User: The target is a peptidyl-prolyl cis-trans isomerase from Bacteroidota: MKTKIVLFFAIGMLISCMNPQPRKPVSIKTVSEDETSILLNKSIIKNEEAVFKALMAKDSLTAYIASPNGFWYTYNVKSTNLQLPEVGDKILYTFDVFNVENNLIYGAQEIGLQSYVVDKQELLEGLRNGLKLMHEGDVVTFLFPSHKVYGYAGDQNKIGINQSLIYKVQLIKINKKNESN

The starting nanobody is: QVQLVESGGGLVQPGGSLRLSCAASGFLIMFNAMNWVRQPPGKGLEWVSGIGGHKGTTVYADSVEGRFTIIRDNDKKMVYLQMTSLKTEDTAVYYCAKDLGFGDEDDLEGLGHEGQGTQVTVSS

Predicted structure:
Amino acid sequence: MKTKIVLFFAIGMLISCMNPQPRKPVSIKTVSEDETSILLNKSIIKNEEAVFKALMAKDSLTAYIASPNGFWYTYNVKSTNLQLPEVGDKILYTFDVFNVENNLIYGAQEIGLQSYVVDKQELLEGLRNGLKLMHEGDVVTFLFPSHKVYGYAGDQNKIGINQSLIYKVQLIKINKKNESN
Amino acid sequence: QVQLVESGGGLVQPGGSLRLSCAASGFLIMFNAMNWVRQPPGKGLEWVSGIGGHKGTTVYADSVEGRFTIIRDNDKKMVYLQMTSLKTEDTAVYYCAKDLGFGDEDDLEGLGHEGQGTQVTVSS
């Protein structure tokens, strides 16, 4: 007996017109995290960490510190100053950017003096967390995996996709927030 | 030596358009927050727009949002302010500024002028 029923697919319950996403264009979320699988990200991170571990092993007389924020650092100059940058402080710093072969990509003189209001301005995650470890007068070398700096997108200039970087940072001045004045 | 040179101001009718330019030297603009601020006649400085260092997030004052666009050209070391639908209240001297906190009007009081500015006059 002949009766074939064509089943129409209704996809109506995936259309959440009454559930608009909150706008987060200024949130901390990046496009690269939405485009990369968890397994690919883990492989990239593991490879970049292996490169840095090999670099640190070859530089065995240098005391490197592992940050809980996912990078390594060492002090070139460690000041006796006790103050750290806090939210709202205005800091002055300079830095050099090197590739993992220690070739200069951007020099501090070309980059120019940096002024940053802690957590009140946009900054790369590695720099933001790294500067919070530094006292006034410190010079610190940071080994940043790519996801702590320019990540998947690069800087659309001299820094490519998934490029690990070495930052040499000098914290020159901390101007403490003067909100009670 | 950090230098910021503003240009592109002029006389324009209400509803008109104008593009301001800021030429930067002595530093790389891609690593710095860059801002436009303005001083209307007989008034203090007013923050207009900013573009963040590194990733280039843009922010606007409520009075200009939807009419003005801040643009950064890292290769040319230029920052632009594309202004459209200009109003008489947009009449001011416009300044380019480095490393301001966005929307923090208290920072404007400590701001030294980075350049001479460029005059925008919106008048019939």
């Amino acid at each position: 007996m002949k009766t074939k029923i064509v089943l129409f697919f209704a996809i109506g319950m995936l259309i959440s017109c009454m559930n608009p996403q909150p706008r987060k264009p200024v949130s901390i979320k990046t496009v690269s995290e939405d485009e990369t699988s968890i397994l690919l990200n883990k492989s990239i991170i593991k490879n970049e960490e292996a490169v840095f571990k090999a670099l640190m092993a070859k530089d065995s007389l240098t005391a490197y510190i592992a940050s809980p924020n996912g990078f390594w650092y060492t002090y070139n100059v460690k000041s006796t100053n006790l103050q750290l940058p806090e939210v709202g402080d205005k800091i002055l710093y300079t830095f050099d950017v090197f590739n993992v072969e220690n070739n200069l990509i951007y020099g501090a003189q070309e980059i120019g003096l940096q002024s940053y209001v802690v957590d009140k301005q946009e900054l790369l995650e590695g720099l933001r967390n790294g500067l919070k470890l530094m006292h006034e007068g410190d010079v610190v070398t940071f080994l940043f995996p790519s996801h702590k700096v320019y990540g998947y997108a690069g800087d659309q200039n001299k820094i490519g996709i998934n490029q690990s970087l070495i930052y040499k940072v000098q914290l020159i001045k901390i101007n403490k927030k003067n909100e009670s004045n | 030596q950090v230098q910021l040179v503003e240009s592109g101001g002029g006389l324009v009718q209400p509803g008109g358009s104008l593009r301001l330019s800021c030429a930067a030297s002595g530093f790389l603009i891609m690593f710095n927050a860059m801002n436009w601020v303005r001083q209307p006649p007989g008034k203090g400085l007013e923050w207009v727009s900013g573009i963040g260092g590194h990733k280039g997030t843009t922010v606007y004052a409520d009075s200009v949002e939807g009419r003005f666009t801040i643009i950064r050209d890292n290769d040319k070391k230029m920052v632009y302010l594309q202004m459209t639908s200009l109003k008489t209240e947009d009449t001011a001297v416009y300044y380019c500024a480095k490393d301001l906190g966005f929307g923090d009007e208290d920072d404007l009081e400590g701001l030294g002028h980075e350049g001479q500015g460029t005059q925008v006059t919106v008048s019939s």

Model: Every structure and binding effect discussed here is predicted by computation, not measured.

User: What does Phe31→Ser + Gly101→Tyr do to the nanobody?

Model: It makes a poorer predicted binder, so the starting design remains the current lead. Binder Phe31 rests against target Phe95, Tyr106 and Ile111, while binder Gly101 grazes target Gln121. Serine probably cannot cover that hydrophobic patch, but the variant has no reliable pose, and either change could be responsible.

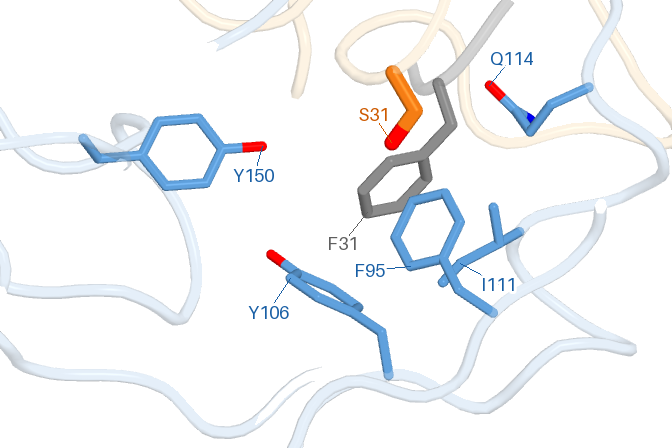
Phe31→Ser is shown with the old side chain gray, the new one orange, and target residues including Phe95, Tyr106 and Ile111 blue. Only one of the repeated predictions is pictured each time, with dashes for its possible hydrogen bonds; the text goes by what most predictions agree on, which may be fewer bonds.

User: And Phe31→His + Thr57→Ala?

Model: This is also a poorer predicted binder, and its placement is uncertain. Histidine offers the hydrophobic patch a more polar ring. Binder Thr57 hydrogen-bonds to target Glu122 through both backbone and side chain, and alanine lacks the hydroxyl for the latter.

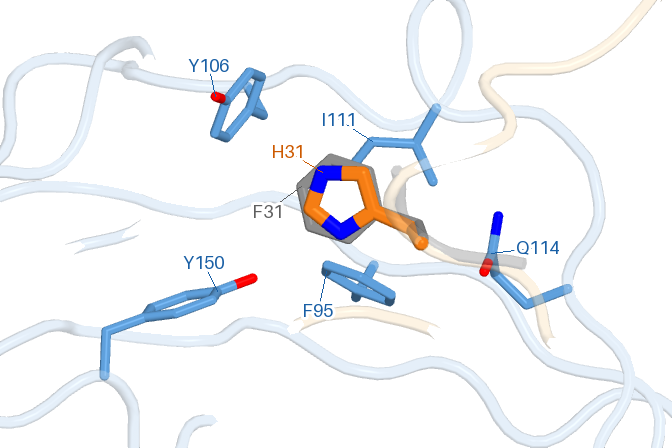
Phe31→His appears with target Phe95, Tyr106 and Ile111.

User: How does Gly56→Met + Asp99→Glu fare?

Model: It is a poorer predicted binder, with no dependable pose. The backbone of binder Gly56 hydrogen-bonds to target Glu122, and binder Asp99 lies against target Ser115. Both replacements are larger and may crowd these contacts.

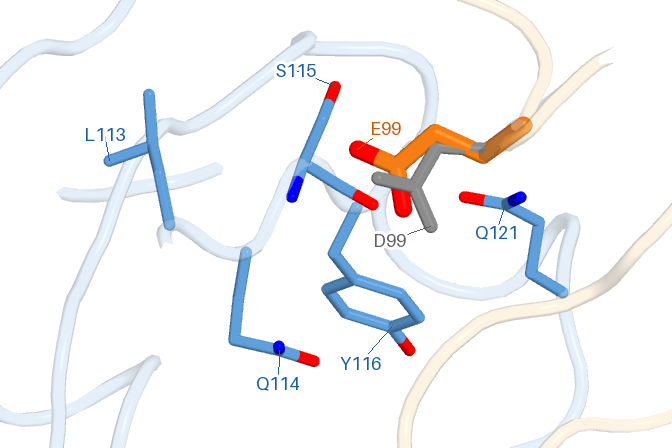
Asp99→Glu is overlaid on the current lead's pose, with target Ser115 and Gln121.

User: What about Gly26→Thr + Leu28→Tyr?

Model: The variant is a comparable predicted binder and is not kept. Binder Leu28 packs against target Tyr106, Glu110 and Ile111, pairing backbones with the last two. In a shifted pose, the tyrosine loses that pairing and the Ile111 contact but hydrogen-bonds to target Lys158. Binder position 26 stops grazing target Gln109.

Elsewhere, binder Asn74 gains a hydrogen bond to target Asp155, while binder Met30 and Lys98 release target Asp155 and Leu113, respectively. Gains and losses may cancel.

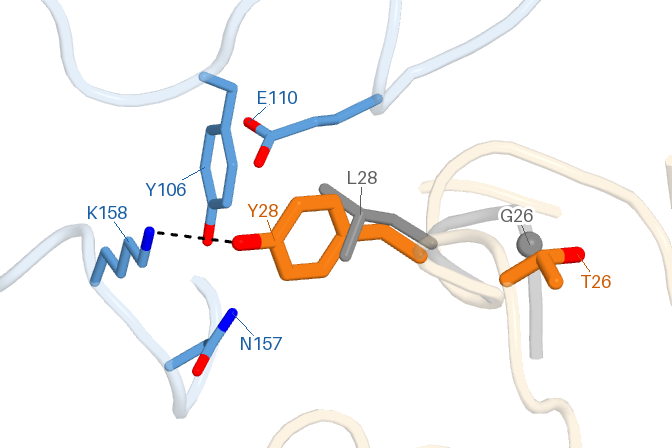
Gly26→Thr + Leu28→Tyr appears with target Tyr106, Glu110 and Lys158, the old binder overlaid on the new pose.

User: What happens with Asn32→Thr + Lys55→His?

Model: The result is a poorer predicted binder that cannot be placed reliably. Binder Asn32 hydrogen-bonds to target Gln114, and binder Lys55 lies along target Glu122 and Leu124. Branched threonine or a stiff histidine ring may fit less well.

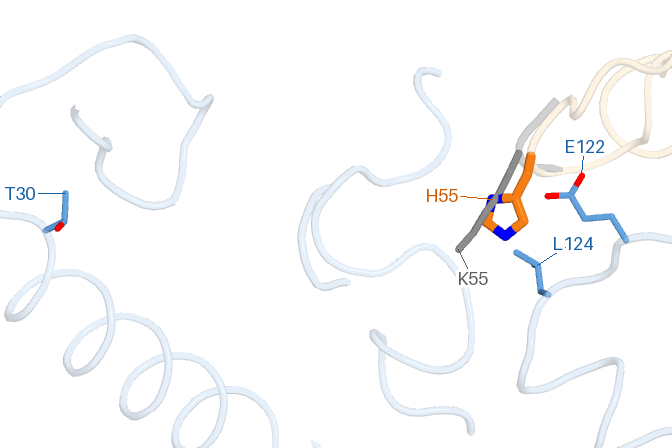
Lys55→His is drawn with target Glu122 and Leu124.

User: And Phe31→Tyr + Gly53→Glu?

Model: That pair yields a poorer predicted binder, its pose unresolved. Tyrosine brings a hydroxyl to the hydrophobic patch. Binder Gly53 lightly touches target Glu122, so a glutamate there could face charge repulsion.

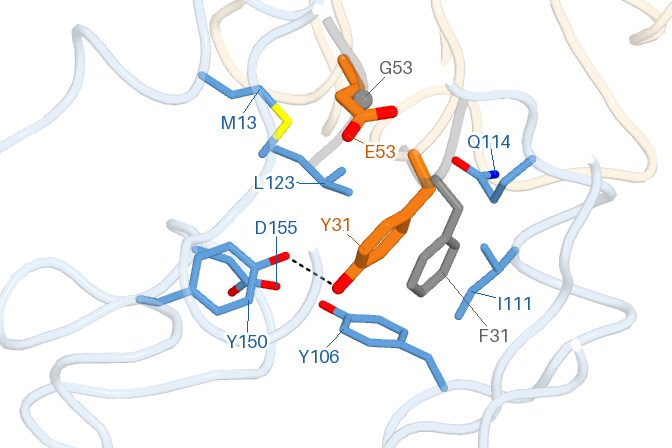
Phe31→Tyr + Gly53→Glu appears with target Tyr106, Ile111, Leu123 and Tyr150.

User: How about Phe31→Val + Asp99→Thr?

Model: It is a poorer predicted binder, without a trustworthy pose. Valine is hydrophobic but perhaps too short to span the patch, and threonine may disturb the contact with target Ser115.

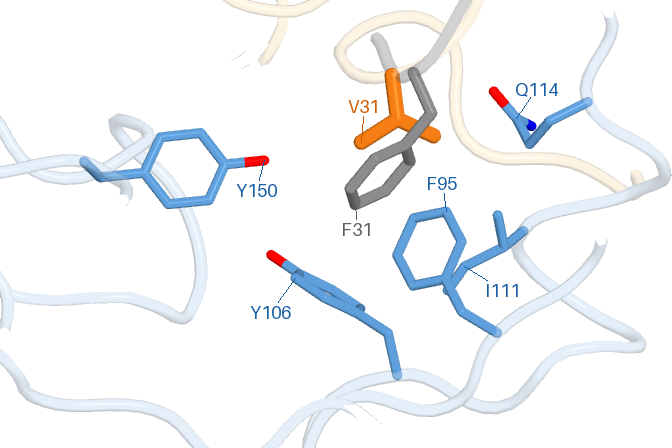
Phe31→Val is shown with target Phe95, Tyr106 and Ile111.

User: What does Phe27→Ile + Phe31→Tyr give?

Model: It gives a poorer predicted binder of uncertain placement. Binder Phe27 only skims target Glu110, Ile111 and Gly112. A second setback with tyrosine at binder position 31 suggests its hydroxyl is unwelcome, though neither variant isolates it.

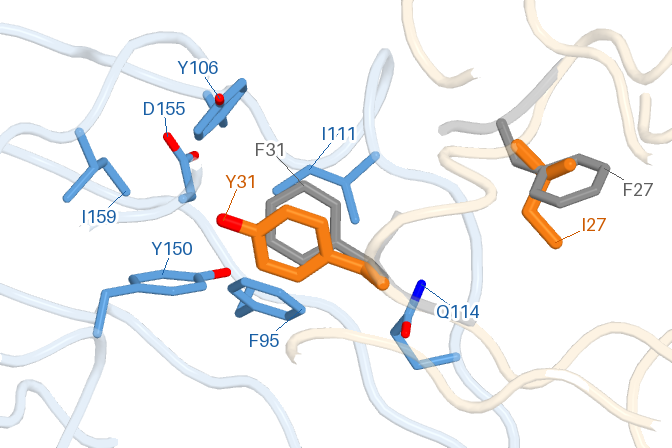
Phe27→Ile + Phe31→Tyr is overlaid on the current lead's pose, with target Phe95, Tyr106 and Ile111.

User: And Phe27→Val + Leu28→Met?

Model: This too is a poorer predicted binder, with no reliable pose. Flexible methionine may fit target Tyr106 and Ile111 less snugly than leucine. Alternatively, binder Phe27 may support its own loop despite making little target contact.

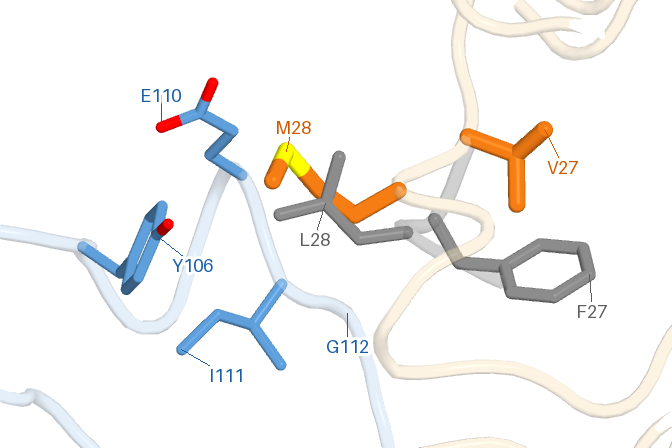
Phe27→Val + Leu28→Met appears with target Tyr106, Glu110, Ile111 and Gly112.

User: How does Gly53→Pro + Asp107→Glu compare?

Model: It is about as good a predicted binder, so the current lead stands. Binder positions 53 and 107 lose faint contacts with target Glu122 and Val117, respectively. The pose shifts, and binder His54 trades packing against target Leu123 for Tyr150, apparently with little net effect.

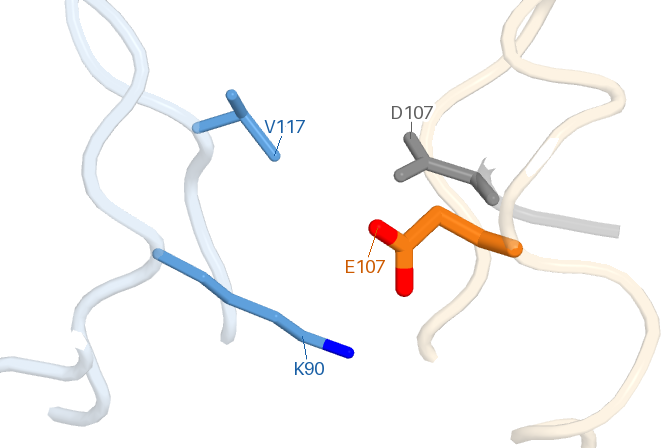
Asp107→Glu is drawn with target Lys90 and Val117.

User: What about Phe27→Asn + His54→Met?

Model: A poorer predicted binder results, with no clear pose. Binder His54 rests against target Leu123 and Leu124 and hydrogen-bonds to target Tyr150. Methionine is unlikely to replace that bond, and losing the ring of binder Phe27 may also matter.

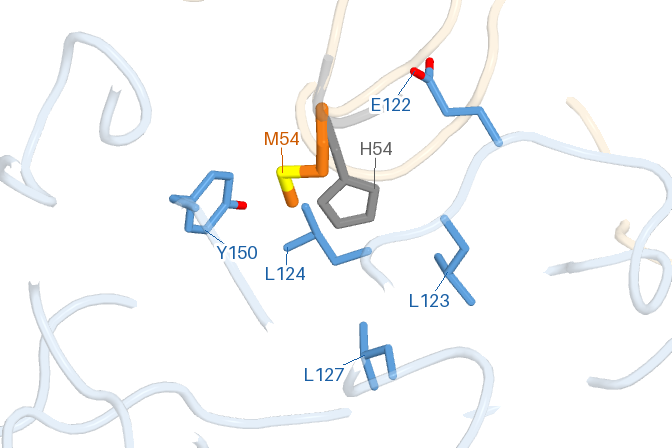
His54→Met is overlaid on the current lead's pose, with target Leu123, Leu124 and Tyr150.

User: And Leu28→Asn + Gly56→Ile?

Model: The variant is a poorer predicted binder, and its contacts are uncertain. Polar asparagine probably suits target Tyr106 and Ile111 less than leucine does, while isoleucine may strain the binder turn beside target Glu122.

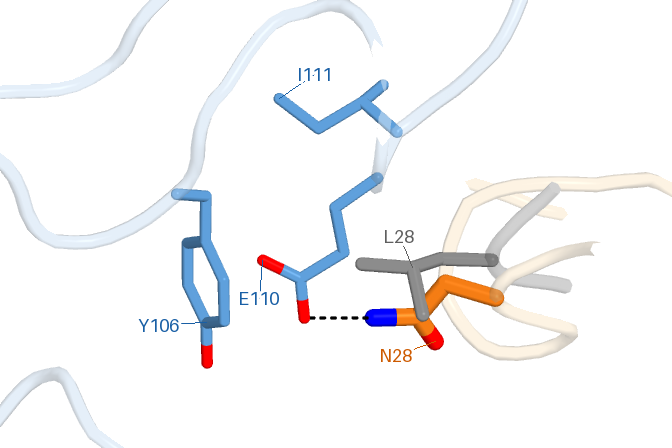
Leu28→Asn is shown with target Tyr106, Glu110 and Ile111.

User: What happens with Asn32→Ser + Gly101→Val?

Model: This is a far better predicted binder and becomes the current lead. Where glycine only grazes target Gln121, binder Val101 packs against target Val117, Lys120 and Gln121. Binder Ser32 gives up asparagine's hydrogen bond to target Gln114, keeping a light touch. Valine filling unused space is a plausible explanation, but the two changes are not separated.

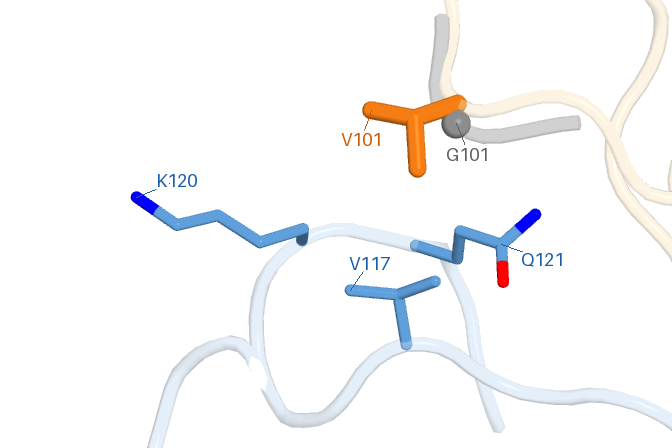
Gly101→Val appears with target Val117, Lys120 and Gln121.

User: On that lead, what does Gly53→Ser + Lys55→Gly do?

Model: It makes a poorer predicted binder and is dropped. Binder position 53 loses its faint contact with target Glu122, and position 55 its packing against target Leu124. Binder Thr57 also loses its backbone hydrogen bond to target Glu122. A new salt bridge from binder Asp107 to target Lys90 apparently does not compensate.

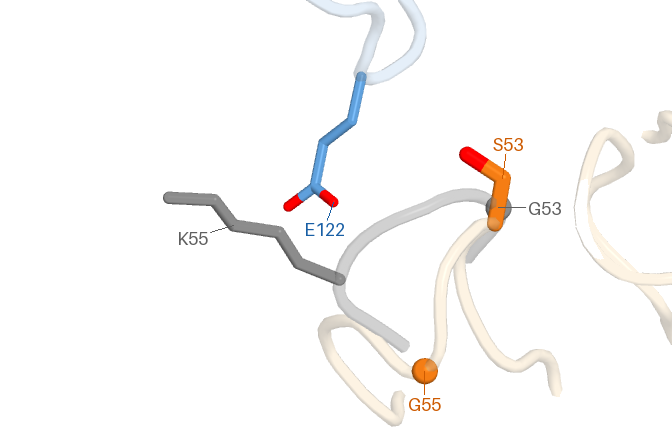
Gly53→Ser + Lys55→Gly appears with target Glu122, the old binder overlaid on the new pose.

User: How about Phe31→Leu + Val101→Met?

Model: That is a far poorer predicted binder, lacking a dependable pose. Two packing sites change at once: leucine may underfill the patch around target Phe95, and methionine may be too long for the space by target Val117.

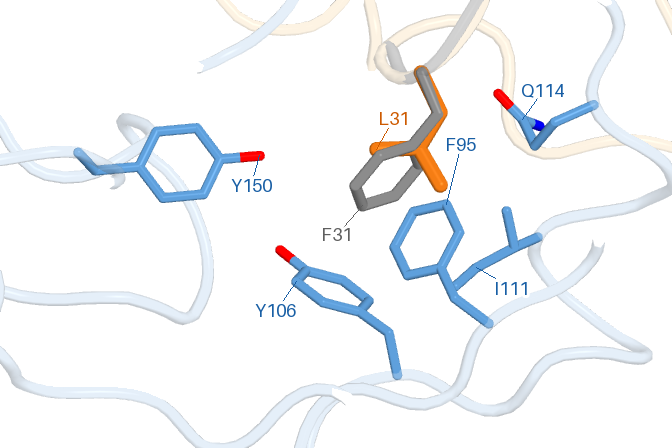
Phe31→Leu is overlaid on the current lead's pose, with target Phe95, Tyr106 and Ile111.

User: And Gly53→Pro + Gly103→Tyr?

Model: It is a poorer predicted binder than the current lead. Binder Pro53 grazes target Glu122 as glycine does, and binder Tyr103 adds only a brush with target Lys90. The pose shifts: binder His54 moves its packing from target Leu123 to Tyr150, and binder Lys55 leaves target Leu124, perhaps with too little in return.

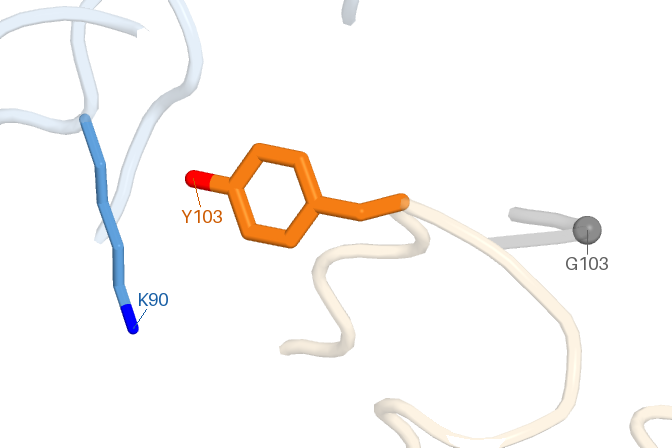
Gly103→Tyr appears with target Lys90, the old binder overlaid on the new pose.

User: What about Gly53→Pro + Gly110→Asp?

Model: This variant is a better predicted binder and becomes the current lead. Binder Pro53 now packs against target Glu122, while binder position 110 has no steady contact before or after. Binder His54 and Lys55 rearrange as in the previous variant, so their contacts do not explain the gain. Proline's packing may help, but it has appeared in comparable, poorer and better variants and cannot take the credit alone.

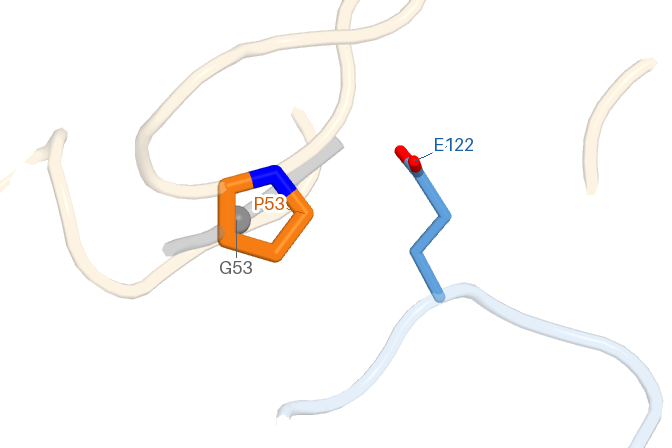
Gly53→Pro is drawn with target Glu122.

User: Which design is best overall?

Model: The current lead, carrying Asn32→Ser + Gly53→Pro + Gly101→Val + Gly110→Asp. It is a far better predicted binder than the start, with a confidently modelled interface.

Its sequence is: QVQLVESGGGLVQPGGSLRLSCAASGFLIMFSAMNWVRQPPGKGLEWVSGIGPHKGTTVYADSVEGRFTIIRDNDKKMVYLQMTSLKTEDTAVYYCAKDLVFGDEDDLEDLGHEGQGTQVTVSS

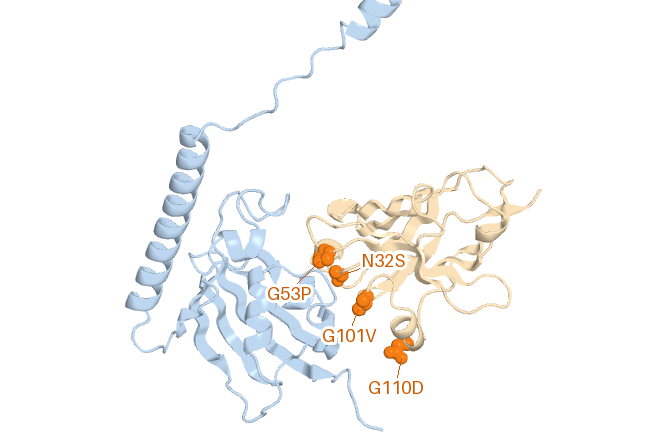
The whole complex shows the target pale blue, the binder pale orange, and side chains that differ from the start as orange spheres.

User: What does this target want from a binder?

Model: The predictions favor hydrophobic side chains of the right shape at two sites. At one, binder Phe31 and Leu28 cover target Phe95, Tyr106 and Ile111, supported by backbone pairing and binder Met30. At the other, compact binder Val101 meets target Val117 and Gln121, in designs that also carry the small Ser32.

They also favor a hydrogen-bonding ring at binder His54, against target Leu124 and Tyr150, with binder Pro53 on target Glu122 when binder Asp110 accompanies it. Polar contacts complete the interface: binder Lys98 bonds to the backbone of target Leu113, the backbones of binder Asp99 and Leu100 bond to target Gln121, and binder Asp107 forms a salt bridge with target Lys90.

On the binder, the predictions disfavor replacing Phe27, Phe31, His54, Lys55 or Asp99, and placing large side chains at positions 56 or 101. Every variant pairs two changes, so each of these preferences is an inference, with the best support for keeping Phe31.